A binder for this site on the ArnR1-like winged helix-turn-helix domain-containing protein from Methanosarcinales has to cover greasy helical surface while accommodating the charged and polar side chains around it.

Target: MGNMRRGKLEIIVDILNVVRKSDATKTAIVYNANLNFNRANQYLIMMMCIGLVEKDINKYSITDLGSEYLHKINDVNMMFSLENNSF

Starting nanobody: QVQLQESGGGLVQPGGSLTLSCAASGYIKDFLAIGWFRQAPGKENEGVAAIGLDGDGTTYADSVKGRFTISRDNAKDTVYLRMNSLKPEDTAIYYCASFGLFGSPDSDLDYWGQGTQVTVSS

A model of the two together, with the target as the first chain:
């Protein structure tokens, strides 16, 4: 608990970015999304349930819905960025 | 405010069955899923099964596929985990937890119950 805690949306996005770049094991997700195994276990089964990621054997990959979710989040972030910069 | 309460744990022989209940109170419409997790002594928390609150999806850990079934009752406020063909390796404290993609002012996206003990011993 030495670092500032990310919100759930940030954690979901971090996981999606890891698995979007390449199919990843749970261990790779833990390392590259800066999680621990308990948090990864919690997020991965729930994200599979709602269709953002899928698992084949021991690797997780992003789904079409997961990619669309990332795209929509980036669009929202860019909209706020453009609004702030429109002067 | 959302509260989750587990029940239905107990002692059972190998090969036996139990059904766990997760009763949710409060406003759960903003949650997308409820899941079951378990913690055995000396092991990390493990995701067991999850179900979408709109009824579309279920997901199971490989270790329980074919033996456990997650379901919702018609009132949509209770999620069940029917556990068949229980093994000593299933011994753990079982917790339910909620999950959502976006925060609600009135909800915590990380709600957990107090847990219910399942013991499978010969």
């Amino acid at each position: 608990m030495g670092n500032m805690r990310r919100g759930k949306l940030e954690i979901i996005v971090d996981i999606l970015n890891v698995v979007r770049k390449s199919d990843a094991t749970k261990t790779a997700i833990v390392y590259n999304a800066n999680l621990n195994f308990n948090r990864a276990n919690q997020y991965l089964i729930m994200m599979m349930c709602i269709g953002l990621v899928e698992k084949d054997i021991n690797k997780y990959s992003i789904t079409d819905l997961g990619s669309e979710y990332l795209h929509k989040i980036n669009d929202v972030n860019m909209m706020f960025s453009l609004e702030n910069n429109s002067f | 405010q959302v509260q989750l309460q587990e029940s239905g744990g107990g002692l059972v022989q190998p090969g036996g069955s139990l059904t766990l209940s997760c009763a949710a109170s409060g406003y759960i419409k903003d949650f997308l899923a409820i899941g079951w997790f378990r913690q055995a002594p000396g092991k990390e928390n493990e995701g067991v099964a999850a179900i979408g609150l709109d009824g579309d999806g279920t997901t199971y850990a490989d270790s329980v596929k074919g033996r456990f079934t997650i379901s919702r009752d018609n009132a949509k406020d209770t999620v069940y985990l029917r556990m068949n063909s229980l093994k000593p390796e299933d011994t753990a404290i079982y917790y339910c937890a909620s999950f959502g993609l976006f925060g609600s002012p009135d909800s915590d996206l990380d709600y957990w119950g107090q847990g219910t003990q399942v013991t499978v011993s010969s």

All structures and binding changes here were computed rather than measured, and reflect how a structure prediction model judged each interface. Numbering is sequential along each chain, and every mutation was on the nanobody.

Initially, binder Phe99 lay against target Ile12, Tyr43, Met46 and Ile50, binder Phe37 against target Gln42, Ile45 and Met46, and binder Thr59 against target Ile45, Met48 and Cys49. Each mutant was made from the incumbent, the best design so far, and compared with it.

## Mutant 1

Predicted affinity after Ala50 to Tyr, Ile51 to Phe, Gly100 to Asn and Asp110 to Thr was sharply reduced. The model found no reliable pose. Ala50 had sat against target Cys49, where a ring may not fit, and Asp110 had paired with target Lys8, which threonine cannot do by charge.

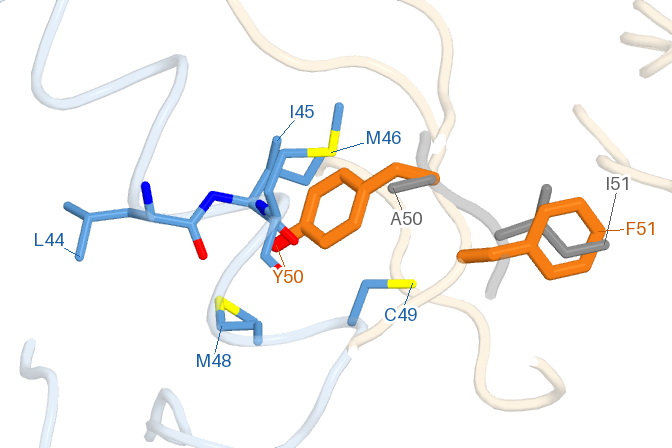
Ala50 to Tyr and Ile51 to Phe, laid onto the earlier pose near target Ile45 and Cys49, with old side chains gray, new ones orange and target residues blue. Only one of the repeated predictions is pictured each time, with dashes for its possible hydrogen bonds; only those that persist from model to model count as bonds in the text.

## Mutant 2

With Ile34 to Phe, Thr59 to Val, Leu101 to Lys and Asp110 to Asn, modelled affinity was preserved. Valine, shaped like threonine, still covered target Ile45, Met48 and Cys49. The hydrogen bond to the Cys49 backbone and the salt bridge to target Lys8 both disappeared, suggesting neither was essential. The starting design stayed.

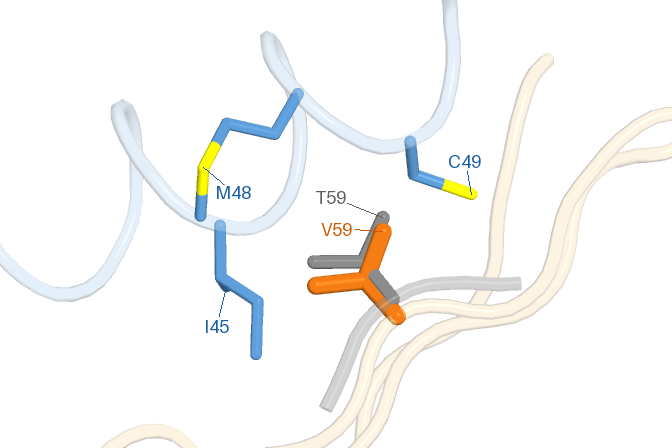
Thr59 to Val beside target Ile45, Met48 and Cys49.

## Mutant 3

Given Gly52 to Asp, Leu53 to Ile, Asp54 to Arg and Gly57 to Arg, the model expected improved binding, and all four were kept. Arg57 grazed target Cys49, Ile50 and Gly51, Asp52 only brushed Cys49, and the other two had no steady partner. These contacts did not explain the gain.

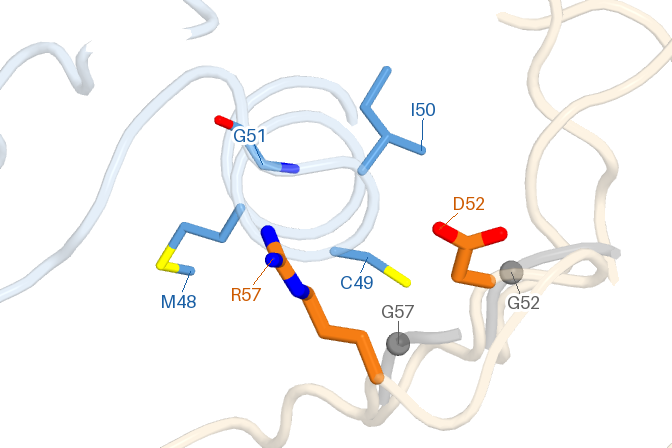
Gly57 to Arg and Gly52 to Asp near target Cys49, Ile50 and Gly51.

## Mutant 4

The mutant with Ser98 to Gly, Leu101 to Ala, Asp106 to Glu and Asp108 to Ser roughly matched the incumbent's predicted affinity and was not adopted. Asp108's salt bridge to target Arg39 went, perhaps offset by binder Phe102 settling on target Tyr69 and binder Ser107 on target Lys8.

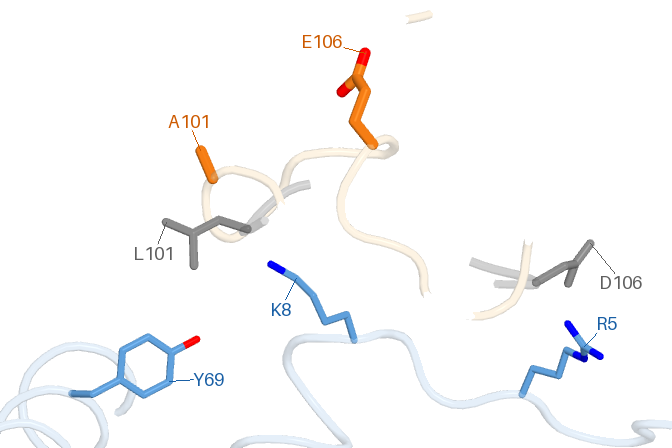
Leu101 to Ala and Asp106 to Glu with target Arg5, Lys8 and Tyr69.

## Mutant 5

Computed affinity after Asp52 to Glu, Thr59 to Arg, Leu101 to Tyr and Asp108 to Glu fell steeply. With no trustworthy pose, the cause was uncertain, but a long, charged arginine plausibly suited Thr59's hydrophobic patch much less than valine had.

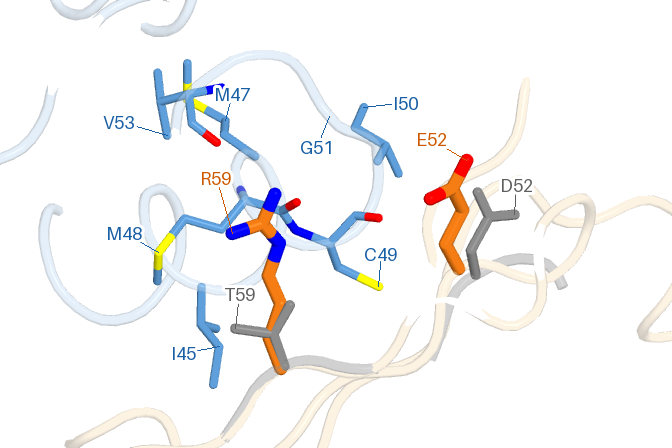
Thr59 to Arg and Asp52 to Glu, laid onto the earlier pose near target Ile45, Met48 and Cys49.

## Mutant 6

With Phe99 to Glu and Gly100 to Trp, predicted affinity plunged. Trp100 retained the backbone hydrogen bond to target Lys8, but Glu99 merely skimmed target Met46 and Ile50 and lost Lys8, Ile12 and Tyr43. Putting a carboxylate on that largely nonpolar surface was the likelier culprit.

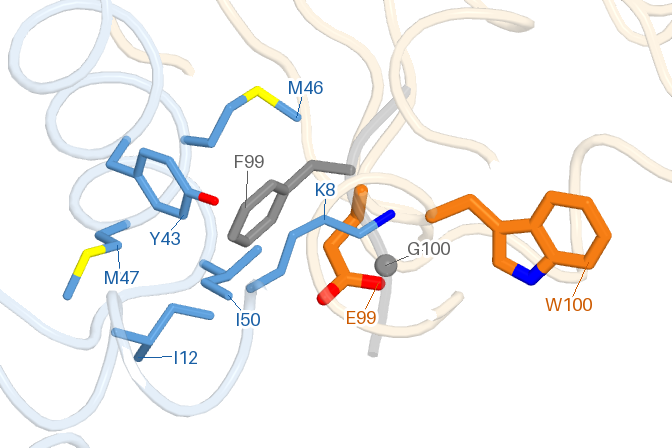
Phe99 to Glu and Gly100 to Trp with target Lys8, Ile12, Tyr43, Met46 and Ile50.

## Mutant 7

Given Ile28 to Thr, Asp106 to Leu, Asp108 to Glu and Asp110 to Ala, the model expected diminished binding. The salt bridge to target Arg39 and binder Gly100's hydrogen bond to target Lys8 were lost. New packing, including Leu106 on that lysine, apparently did not compensate.

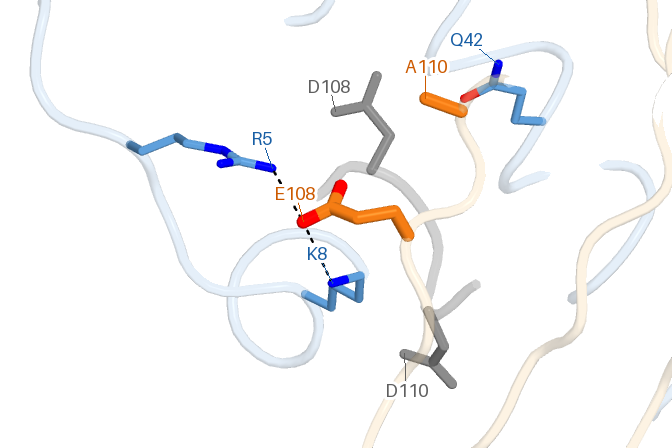
Asp108 to Glu and Asp110 to Ala near target Arg5, Lys8 and Gln42, with the old binder laid onto the new pose.

## Mutant 8

The mutant with Arg57 to Gly, Leu101 to Ile, Pro105 to Val and Asp108 to Glu kept about the same predicted affinity, so the incumbent stood. Binder Leu109 gained target Met46, while the bridge to target Arg39 again broke. Neither that bridge nor binder Arg57 seemed indispensable.

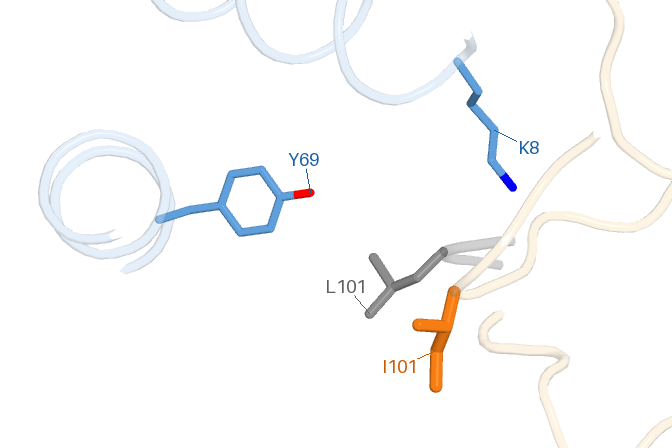
Leu101 to Ile with target Lys8 and Tyr69.

## Mutant 9

Modelled affinity after Ile51 to Arg, Thr59 to Asp, Leu101 to Met and Asp110 to Ser was greatly reduced. Although Met101 reached target Ile12 and Tyr69, Asp59 let go of target Ile45. Charge at binder position 59 again looked unwelcome, though Arg51 could also have disturbed the nanobody's core.

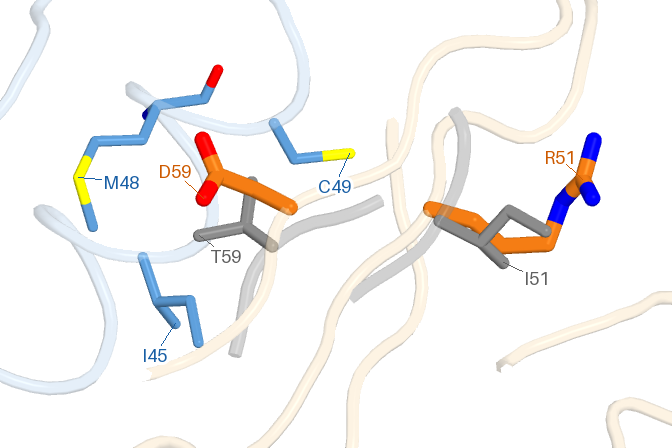
Thr59 to Asp and Ile51 to Arg near target Ile45, Met48 and Cys49.

## Mutant 10

With Phe31 to Ile and Asp110 to Lys, predicted affinity climbed, and both were carried forward. Neither new side chain held steady contact with the target, so the benefit was probably indirect. Elsewhere in CDR3, Pro105 now rested on target Lys8 and Ile11, and Asp106 paired with target Arg39.

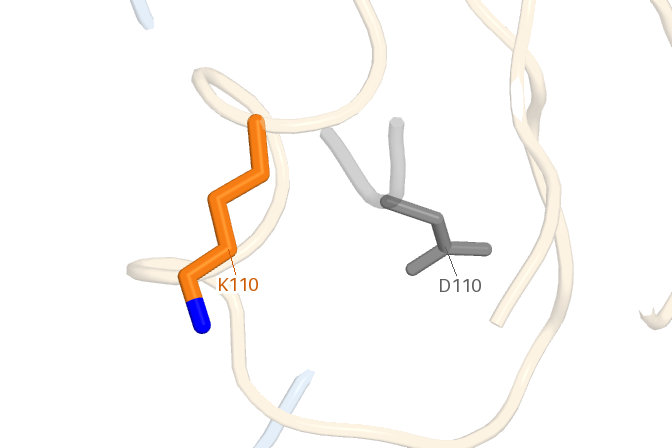
Asp110 to Lys, with the old binder laid onto the new pose and no target residue near enough to draw.

## Mutant 11

Given Lys29 to Arg, Phe99 to Leu, Ser107 to Leu and Asp108 to Glu, the model expected improved binding, making this the incumbent. The pose shifted. Leu99 retained target Met46 and Ile50, while Leu107, replacing an idle serine, lay on target Tyr69 and Val76 and made a backbone hydrogen bond to Tyr69.

In CDR1, Ile28 and Ile31 met target Phe87, and Leu32 met target Phe80. This added hydrophobic burial probably outweighed the lost contacts, including Asp108's salt bridge to target Lys8.

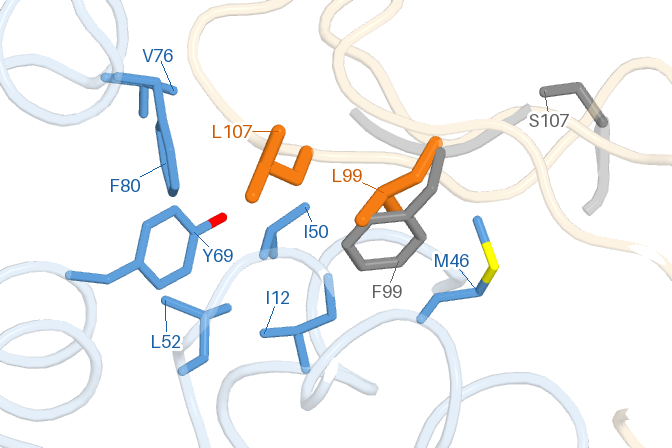
Phe99 to Leu and Ser107 to Leu with target Met46, Ile50, Tyr69 and Val76, the old binder laid onto the new pose.

## Mutant 12

The mutant with Arg54 to Tyr, Arg57 to Tyr, Thr59 to Tyr and Leu101 to Ile lost much of its predicted affinity. Arg54's hydrogen bond to the target Phe80 backbone vanished, Tyr59 missed target Ile45, and Ile101 left target Val76. CDR1 also lost packing against target Phe80 and Phe87. Three new rings may have crowded CDR2.

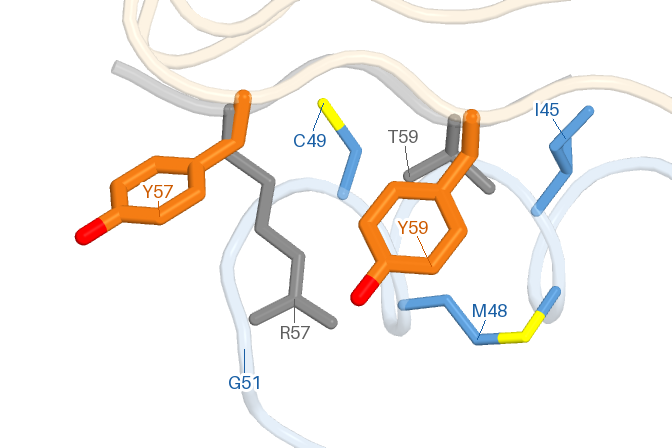
Thr59 to Tyr and Arg57 to Tyr near target Ile45, Met48, Cys49 and Gly51.

## Mutant 13

With Ile28 to Leu, Asp30 to Asn, Phe102 to Val and Pro105 to Glu, computed affinity rose, and all four were kept. Leu28 stayed on target Phe87, and binder Leu109 gained a backbone hydrogen bond to target Tyr43. Glu105 may have complemented target Lys72, but that contact was too faint to credit.

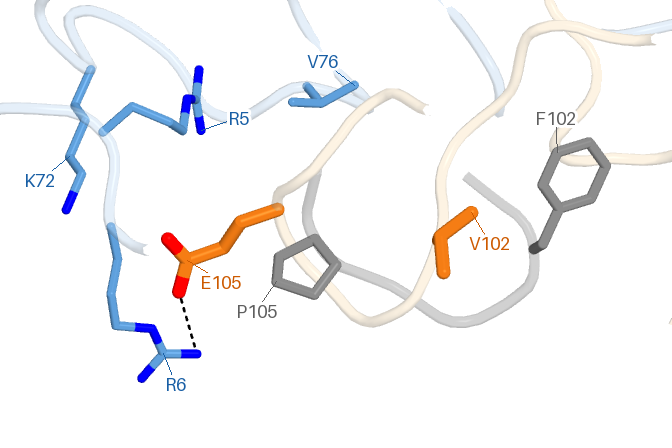
Pro105 to Glu and Phe102 to Val with target Arg5, Arg6, Lys72 and Val76.

## Mutant 14

Given Ile34 to Leu and Leu107 to Ile, the model expected much weaker binding. Leu34 lost target Phe87, and CDR1's backbone hydrogen bonds to target Asn85 broke. Ile107 kept target Tyr69 but traded Val76 and Phe80 for Ile12. Both swaps only moved a branch point, suggesting that shape mattered at one or both positions.

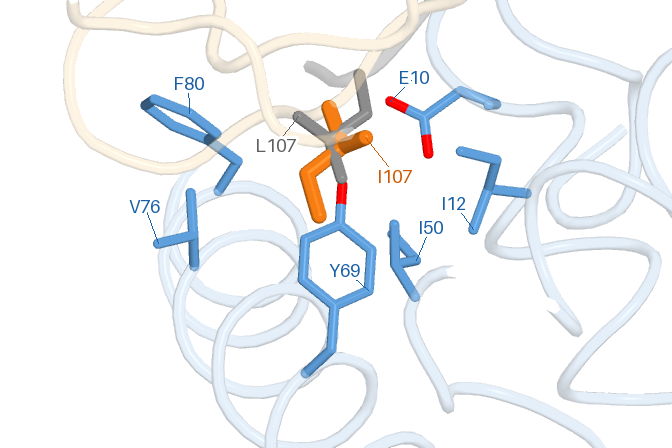
Leu107 to Ile among target Ile12, Tyr69, Val76 and Phe80.

## Mutant 15

The mutant with Arg29 to Gly, Asp52 to Asn, Asp56 to Gly and Glu105 to Phe lost predicted affinity. Phe105 found target Ile73 and Val76, but the binder gave up hydrogen bonds to target Asn85 and some packing against Phe87. A flexible glycine at position 29 may have loosened CDR1.

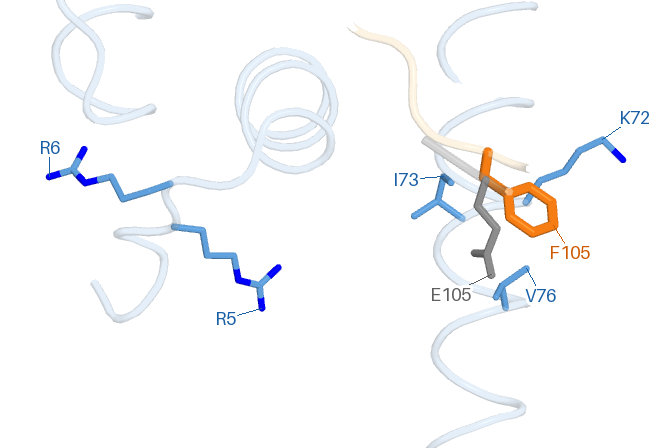
Glu105 to Phe near target Lys72, Ile73 and Val76.

## Mutant 16

Predicted affinity after Arg29 to Lys, Glu105 to Gln, Leu107 to Gly and Glu108 to Trp was far lower. The pose moved, with Trp108 spreading over target Ile12, Tyr43, Met46 and their neighbours. That apparently could not replace Leu107's contacts and those lost at target Asn85 and Phe87.

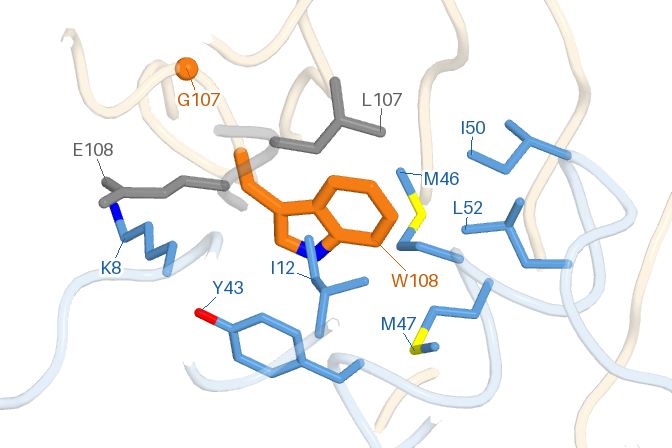
Glu108 to Trp and Leu107 to Gly with target Lys8, Ile12, Tyr43 and Met46.

## Mutant 17

With Leu32 to Ile, Gly35 to Leu, Ala97 to Leu and Glu105 to Ser, modelled affinity dropped heavily, and no dependable pose emerged. Leu32 had covered target Ile50, Phe80 and Leu82. Gly35 and Ala97 had grazed target Met46, perhaps leaving no room for leucines.

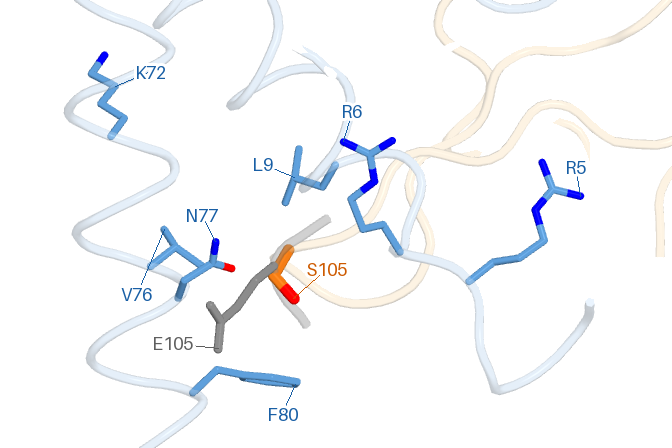
Glu105 to Ser with target Arg5, Arg6, Lys72 and Val76.

## The resulting design

Mutant 13 was the best overall, combining the mutations of mutants 3, 10, 11 and 13. Its interface was confidently modelled, and its predicted binding was far better than the starting design's.

Final nanobody: QVQLQESGGGLVQPGGSLTLSCAASGYLRNILAIGWFRQAPGKENEGVAAIDIRGDRTTYADSVKGRFTISRDNAKDTVYLRMNSLKPEDTAIYYCASLGLVGSEDLELKYWGQGTQVTVSS

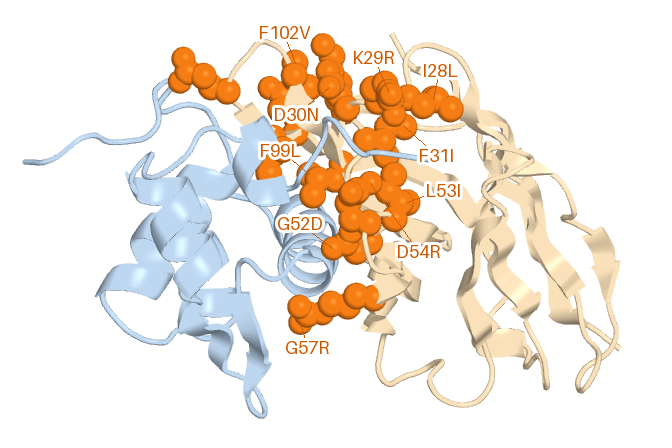
The final complex, with the target pale blue, the binder pale orange and side chains that differ from the start as orange spheres.

## What the predictions favored

Mutations always came in groups, so these preferences are inferences. The predictions favored hydrophobic cover of target Ile45 to Ile50 by binder Phe37, a small residue at 50, threonine or valine at 59, and leucine or phenylalanine at 99. The best design added binder Leu107 on target Tyr69, Val76 and Phe80. It also placed aliphatic CDR1 residues 28, 31, 32 and 34 against target Phe80, Leu82 and Phe87, with backbone hydrogen bonds to Asn85.

The predictions disfavored charge or bulk at binder position 59, an acid at 99, larger residues at 35, 50 and 97, and reshaping Ile34 or Leu107. Individual CDR3 salt bridges looked expendable, whereas new CDR3 packing did not pay when CDR1 lost its hold on the target's tail.